Mutating a minibinder against RNA-binding protein Luc7-like 2

Target sequence: MSATDQMRSLLDELMGASRDGGERRIEFDDPRVCKSFLLDCCPHEILSGTRMDLGECPYSHEVGLKSDYRREAEKRPYYYEVDALRHLETFIAESNRRTEHAKAKLRETQEELTEEAAAQVEKINKLSEEIGTTLAKAEQKGADGHVEESLKLMERVDELNAEKAKHEADLRNAIPVSTYQQQKLRVCDVCSAYLGVHDNDRRLADHFGGKLHLGFITIREKLEALRKYVSENDLVRKQREDASLPRKEVRRDSRERERSRERERDRERSRERRRRRSRSRSRSRSRRRDRHHKSNGRRHRDDSRERKHRQKSSRSYDD

Starting binder: MKEMARRAAEKLAERGYPYAEYVIELIDEGDFDDDQLPGLVFYAAGNEDAFNEAMEEVEEEMQ

Co-folded model of the target and the binder:
């Protein structure tokens, strides 16, 4: 926990108790608490500070509640993994939709490749990803003082670049020069960011080692882990069974009193026939559907500046 | 958003970012939706600091 987080927690405690009449601290099982935060997988927190910053989560992210949840989750299931799974599925589905839309827009601006050329581009793109990832690791290892490991990773980058150059040469020989020069952008399948098809190693490392890309990797990995966990433990069914029977949790004393009351009721009711009990009181709060989390809508108003008029790159497809 | 993105890309071009001119062309000629435009500006900037600086300056200018 950062010093800023510690100070904020202290201020919330002091200001809440003295300023607004002592607002009661909410518990981790309050509906206003972000269940994905309790499970360390809320996209609002993971992507904070990136260009895809979603803004403040509409649900509470109090650090102390996470510790409380971990303790209580050892005692009984709360099924929050089901809620987090739905949250991440919705988030990633929206991200995937944006990725496919961006790819479609780029196809309108770039010449179509044959299947053989597209296969070469895919090999180049995979090598570029490995180059960027490996270079980012080499830089981190060097900064950590692991010089020999860093140098080995740099040698690997050189090998990957040599292999990439072979595929680039094959692609240049397989398509017209003008078509080759028109291939400029692609979309990352992980984080939806744009990549240059011919980006240098520095830009590749900045992307594949960047907080945005790594944040999406984290989210996607947690989604897959949640899918597996929820499915293997059959949590959706177990949650439904717990919600339908028994009613609310009662203390053992209450249960024993209920049994006594049922016996007494049966004796009295056999005389009076059956009670016309009206509908039971609303006991279980209806299952709340997950709310849509707000996406970060940092909008800036437009105002064009005059500058060098747009220039078409040498793209034959460009209007 | 389109005007904001275009102005941010123009600032990046003035600062010597080599892909900014291409991004301006994409913004002007493309059918990109508003939610896609920040990603194009980010590509022109190449890093978070340059992106944030350009976008914040345009935001202040447009208020």
């Amino acid at each position: 926990m950062s010093a800023t987080d510690q100070m904020r927690s202290l201020l919330d405690e002091l200001m809440g108790a003295s300023r607004d009449g002592g607002e009661r601290r909410i518990e981790f099982d309050d509906p206003r608490v972000c269940k994905s935060f309790l499970l360390d997988c809320c996209p609002h927190e993971i992507l904070s500070g990136t260009r895809m910053d979603l803004g403040e989560c509409p649900y509470s992210h109090e650090v102390g509640l996470k510790s409380d949840y971990r303790r209580e989750a050892e005692k009984r299931p709360y099924y929050y993994e089901v809620d987090a799974l739905r949250h991440l599925e919705t988030f990633i589905a929206e991200s995937n939709r944006r990725t496919e839309h961006a790819k479609a827009k780029l196809r309108e601006t770039q010449e179509e490749l044959t299947e053989e050329a597209a296969a070469q581009v895919e090999k180049i793109n995979k090598l570029s990803e490995e180059i960027g990832t490996t270079l980012a690791k080499a830089e981190q290892k060097g900064a950590d003082g692991h010089v020999e490991e860093s140098l080995k990773l740099m040698e690997r980058v050189d090998e990957l670049n040599a292999e990439k150059a072979k595929h680039e040469a094959d692609l240049r020989n397989a398509i017209p020069v003008s078509t080759y020069q028109q291939q400029k952008l692609r979309v990352c399948d992980v984080c939806s960011a744009y990549l240059g098809v011919h980006d240098n190693d520095r830009r590749l490392a900045d992307h594949f080692g960047g907080k945005l890309h790594l944040g999406f990797i984290t989210i996607r990995e947690k989604l897959e882990a949640l899918r597996k966990y929820v499915s293997e433990n059959d949590l959706v069914r177990k949650q439904r069974e717990d919600a339908s029977l028994p009613r609310k949790e009662v203390r053992r004393d209450s249960r024993e009193r209920e049994r006594s009351r049922e016996r007494e009721r049966d004796r009295e009711r056999s005389r009076e026939r059956r009670r016309r009990r009206s509908r039971s009181r609303s006991r279980s709060r209806s299952r709340r559907r997950d709310r849509h989390h707000k996406s970060n809508g940092r909008r800036h108003r437009d105002d064009s500046r005059e500058r060098k008029h747009r220039q078409k790159s040498s793209r034959s497809y460009d209007d | 958003m389109k005007e904001m993105a275009r102005r941010a890309a123009e600032k990046l071009a003035e600062r010597g970012y080599p892909y900014a001119e291409y991004v301006i062309e994409l913004i002007d000629e493309g059918d990109f939706d508003d939610d896609q435009l920040p990603g194009l500006v980010f590509y022109a900037a190449g890093n978070e600091d340059a992106f944030n600086e350009a976008m914040e300056e345009v935001e202040e200018e447009m208020q």

All structures and binding effects here come from computation, and none has been measured in the lab.

1. The variant M4R replaces the binder's Met4, a first-helix residue with no lasting contact with the target. It outperforms the starting design in silico and becomes the parent sequence. Arg4 makes no stable contact either, but the binder repositions: its Leu26 meets target Thr109, and its Asp31 forms a salt bridge with target Lys105. The benefit therefore seems indirect.

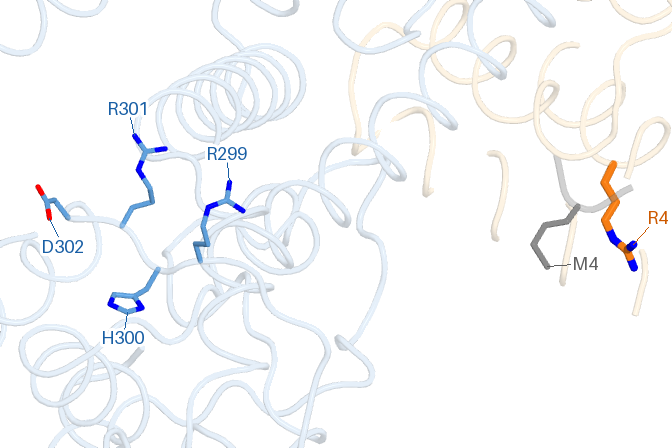
M4R with target Arg299, His300, Arg301 and Asp302, showing the old side chain in gray, the new one in orange and the target in blue. In every panel, a dashed line is a polar contact in that particular model; the discussion ignores those that don't recur across predictions.

2. F42E and Y43W alter the third helix. Phe42 rests against target Arg51. Tyr43 lies against target Leu185, Tyr194, Leu195, Gly196, Asp199 and Arg203, hydrogen bonding to Asp199 and, through its backbone, to Arg203. The ranking is essentially unchanged, so neither mutation is kept. In a shifted pose, Glu42 makes a salt bridge with Arg51, while Trp43 preserves the hydrogen bonds and much of the packing. Another large aromatic with a hydrogen bond donor can apparently fill this site.

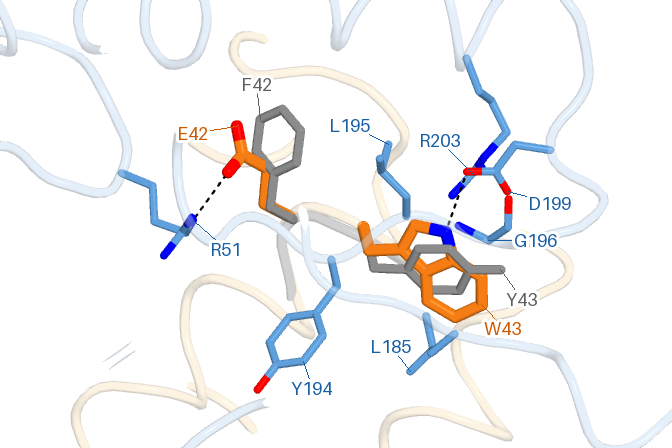
Y43W and F42E, with the old binder laid onto the new pose, near target Arg51, Leu185, Tyr194 and Asp199.

3. L40I and F42Y change the binder residues touching target Tyr194 and Arg51, respectively. The modelled interface deteriorates sharply, and the pair is dropped. Both new side chains keep those partners, although binder Tyr22 loses a hydrogen bond to target Gln110. The contacts hardly explain so large a decline. Beta-branched isoleucine may fit this helix less well than leucine, but its effect is not isolated.

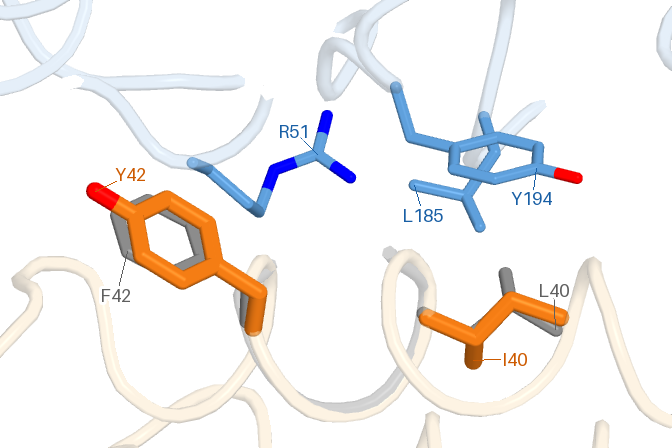
L40I and F42Y beside target Arg51, Leu185 and Tyr194.

4. V23I, E25S, G30V and E48Q come together. Loop residue Gly30 only grazes target Thr109, while Val23 and Glu25 in the second helix and Glu48 in the fourth have no consistent partners. This variant ranks higher and becomes the parent sequence. Val30 now sits against target Lys105 and Thr109, and binder Glu29 also reaches Thr109. Ile23 brushes target Leu185, Gln48 brushes Thr50 and Arg51, and Ser25 stays unengaged. Binder Tyr22 trades target Gln110 and Gln183 for Lys184. Giving position 30 a nonpolar side chain plausibly helps, though the credit belongs to the set.

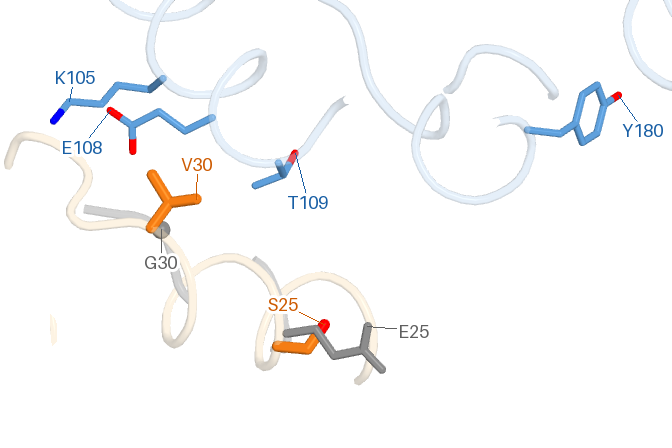
G30V and E25S near target Lys105, Glu108, Thr109 and Tyr180.

5. P38L and N52D replace residues in the third and fourth helices, neither in regular contact with the target. The combination is computed to be favorable and is carried forward. The replacements also stay off the interface, but binder Gln36 gains a hydrogen bond to target His101 and contact with Ala102. Removing a proline may let the third helix settle differently, although Asp52 could also contribute.

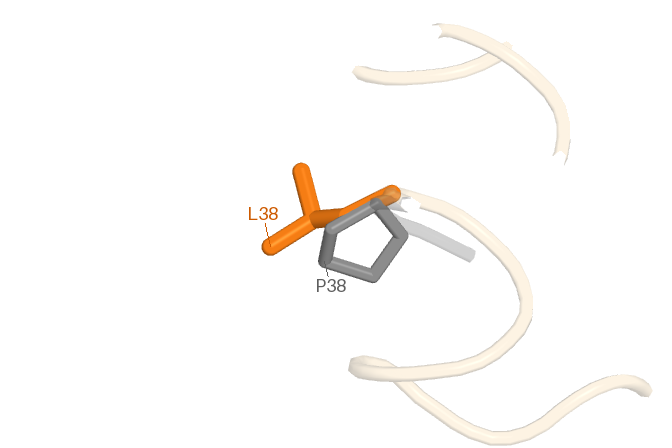
P38L, with no target residue near enough to be drawn.

6. L40W and Y43E change the leucine against target Tyr194 and the tyrosine that spans the surface from Leu185 to Arg203. The variant underperforms badly in silico and is discarded. The binder can no longer be placed reliably, so new contacts cannot be assigned. Glutamate would remove the aromatic surface and bring negative charge toward target Asp199, while tryptophan might crowd Tyr194. Either could be responsible.

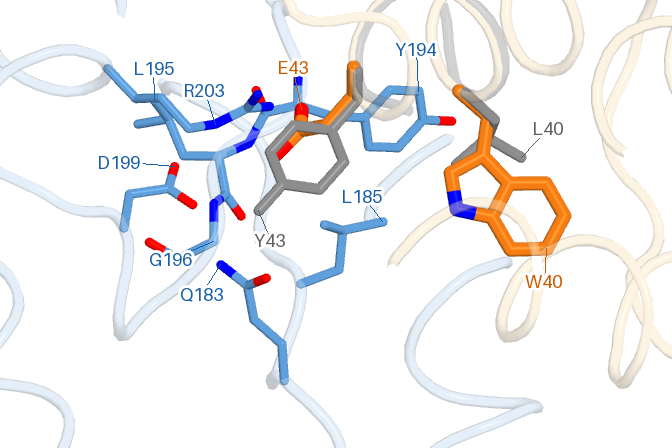
Y43E and L40W laid onto the earlier design's pose, near target Leu185, Tyr194, Asp199 and Arg203.

7. This variant combines Y19E, E29M and V58A. In the second helix, Tyr19 skims target His198 and Asp199, and Glu29 touches Thr109. Val58, in the fourth, has no persistent contact. The modelled interface improves, making this the parent sequence. Met29 keeps the Thr109 contact, Glu19 and Ala58 engage nothing consistently, and binder Phe32 loses touch with target Leu106. Methionine may suit the threonine's methyl group better than glutamate does, especially with target Glu108 nearby, but the contacts leave the cause open.

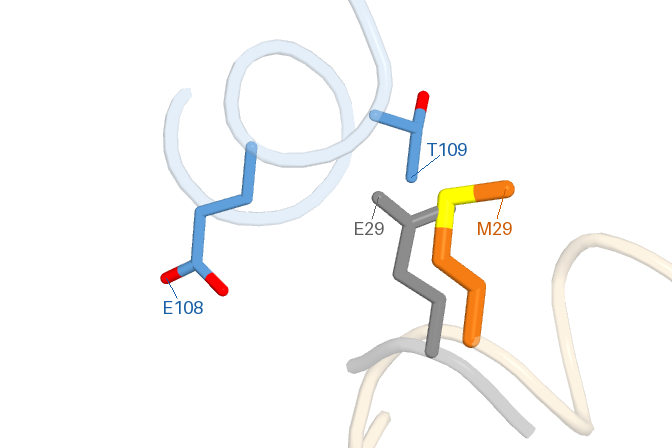
E29M beside target Glu108 and Thr109.

8. L26F, L40I, F42P and Y43V replace the residues that meet target Thr109, Tyr194, Arg51 and the surface around Leu185, respectively. The set is predicted to be very harmful and is not retained. No dependable binding arrangement emerges. Proline probably disturbs the third helix, and valine lacks the reach and hydroxyl of Tyr43, though the individual effects cannot be separated.

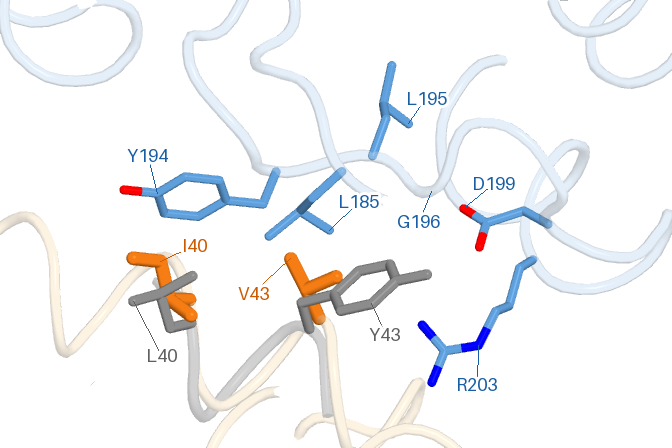
Y43V and L40I laid onto the earlier design's pose, near target Leu185, Tyr194, Gly196 and Asp199.

9. Y22M and Q36Y act on different helices. Tyr22 lies against target Lys184 and Leu185, while Gln36 hydrogen bonds to His101 and touches Ala102. The variant ranks much lower, so the parent sequence stays. Met22 keeps Lys184 but loses Leu185. Tyr36 contacts target Arg98, His101 and Ala102, exchanging the His101 hydrogen bond for one to the Arg98 backbone. Losing the ring at 22 or accommodating one at 36 may cost more than these new contacts return.

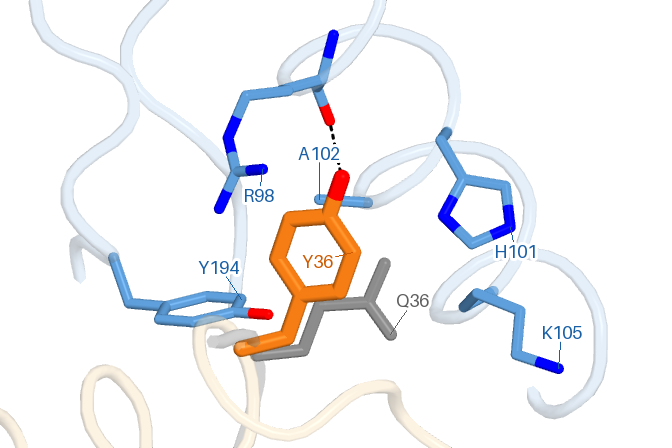
Q36Y among target Arg98, His101, Ala102, Lys105 and Tyr194.

10. Y22A, Q36D and A44F again change the partners of target Lys184 and Leu185 and of His101 and Ala102, along with a third-helix alanine that has no regular partner. They are computed to be strongly unfavorable and are dropped. Ala22 disengages, Asp36 only brushes target Lys105 and Tyr194, and Phe44 just reaches Arg203. The binder moves, and its Met29 loses target Thr109. The shorter side chains at 22 and 36 probably cannot span their former gaps.

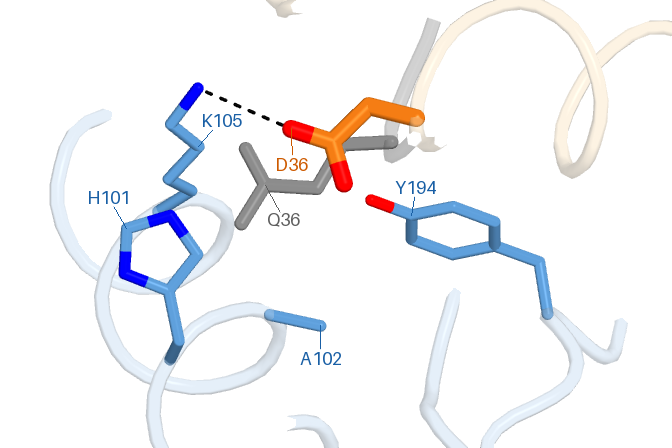
Q36D near target His101, Ala102, Lys105 and Tyr194.

11. L26R and Q36P replace the leucine against target Thr109 and the glutamine bonded to His101. The modelled interface deteriorates greatly, and neither is kept. In an altered pose, Arg26 still touches Thr109 and hydrogen bonds to its backbone, but Pro36 has only a glancing contact with target Tyr194. Leaving His101 and Ala102 uncovered is a plausible cost, as is putting charge at position 26.

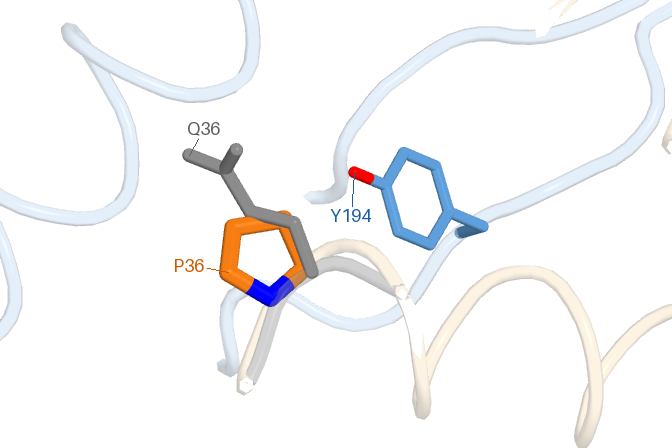
Q36P near target Tyr194, with the old binder laid onto the new pose.

12. E19D and Y43D change the unengaged Glu19 and the tyrosine hydrogen bonded to target Asp199. This variant ranks far lower and is set aside. The binder shifts, with Asp43 forming a salt bridge to target Arg51 and a hydrogen bond to the Tyr194 backbone, but giving up Leu185, Leu195, Gly196 and Asp199. Asp19 lies near the like-charged Asp199, and binder Val30 and Gln36 lose packing. A salt bridge seems a poor substitute for the ring, though repulsion at 19 may add to the loss.

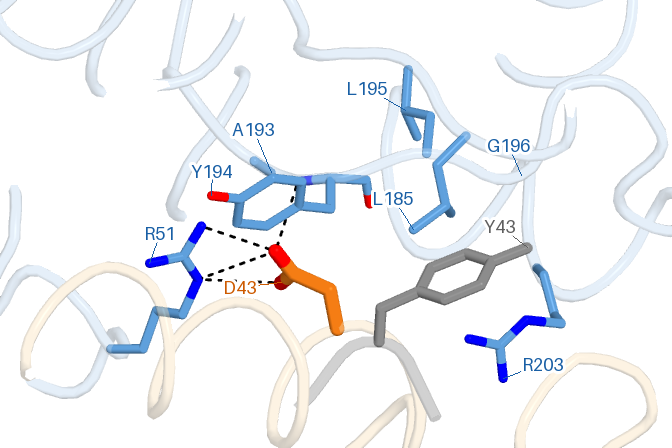
Y43D with target Arg51, Leu185, Ala193, Tyr194 and Arg203.

13. M29K, Q36L, G39D and F42Y are tested together. Met29 touches target Thr109, Gln36 meets His101 and Ala102, Gly39 lightly contacts Arg51 and Tyr194, and Phe42 rests on Arg51. The set is predicted to be harmless but no better, so the parent sequence stands. Lys29 hydrogen bonds to the Thr109 backbone, Leu36 covers His101, Ala102 and Lys105, Asp39 forms salt bridges with Arg51 and Arg98, and Tyr42 stays on Arg51. The His101 hydrogen bond thus appears replaceable in this setting. Tolerance of Tyr42 here also casts more suspicion on L40I in variant 3.

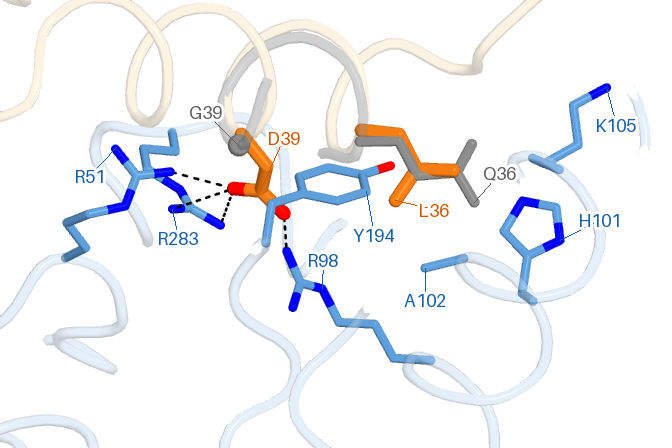
Q36L and G39D near target Arg51, Arg98, His101, Ala102 and Lys105.

14. F42M alone changes the ring resting against target Arg51. The variant performs about as well as the parent sequence in silico and is not adopted. Met42 keeps the same contact, suggesting that the arginine does not need an aromatic partner.

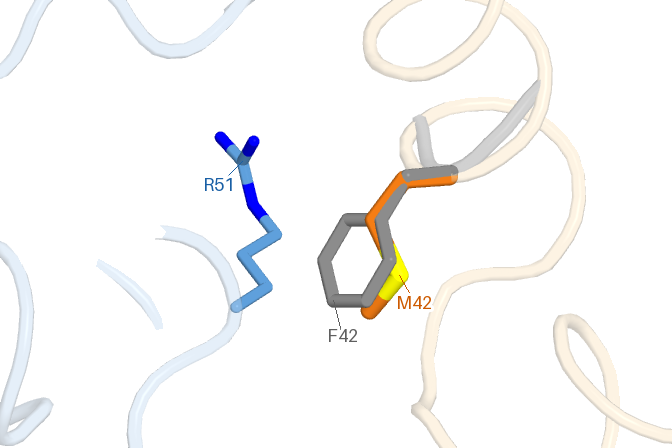
F42M beside target Arg51.

The best design is variant 7, carrying M4R, Y19E, V23I, E25S, E29M, G30V, P38L, E48Q, N52D and V58A. It ranks far higher than the start, and its interface is predicted with confidence.

Final binder: MKERARRAAEKLAERGYPEAEYIISLIDMVDFDDDQLLGLVFYAAGNQDAFDEAMEEAEEEMQ

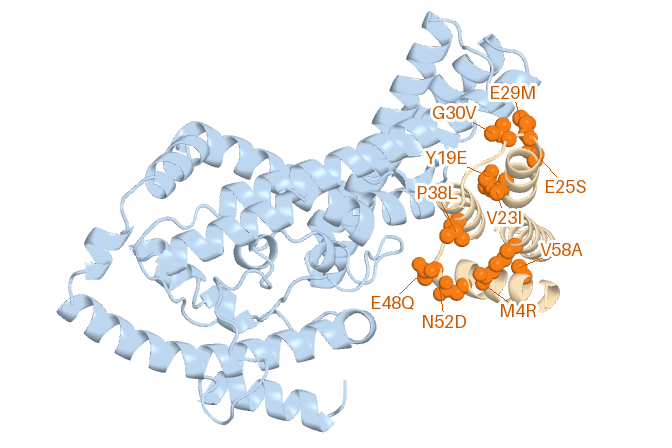
The final complex, with the target pale blue, the binder pale orange and side chains that differ from the start as orange spheres.

For this target, the predictions favor a large aromatic at binder position 43, covering target Leu185 and Tyr194 through Gly196 and donating a hydrogen bond to Asp199. They also favor keeping Leu40 against target Tyr194 and Tyr22 against Lys184 and Leu185. Binder Leu26, Met29 and Val30 provide nonpolar cover for target Thr109, while the Asp31 backbone and Phe32 meet Lys105. Position 36 appears to suit a medium-sized, uncharged side chain, glutamine or leucine, that reaches target His101 and Ala102. Position 42 is more permissive, provided it still reaches Arg51.

The modelled results argue against small or acidic residues at 43, replacing Leu26, Leu40 or Tyr22, and introducing proline into the third helix, although all of this evidence comes from combined mutations. Extra salt bridges to the target's arginines bring no net predicted gain in the variants that make them, whereas mutations outside the interface can improve the computed fit.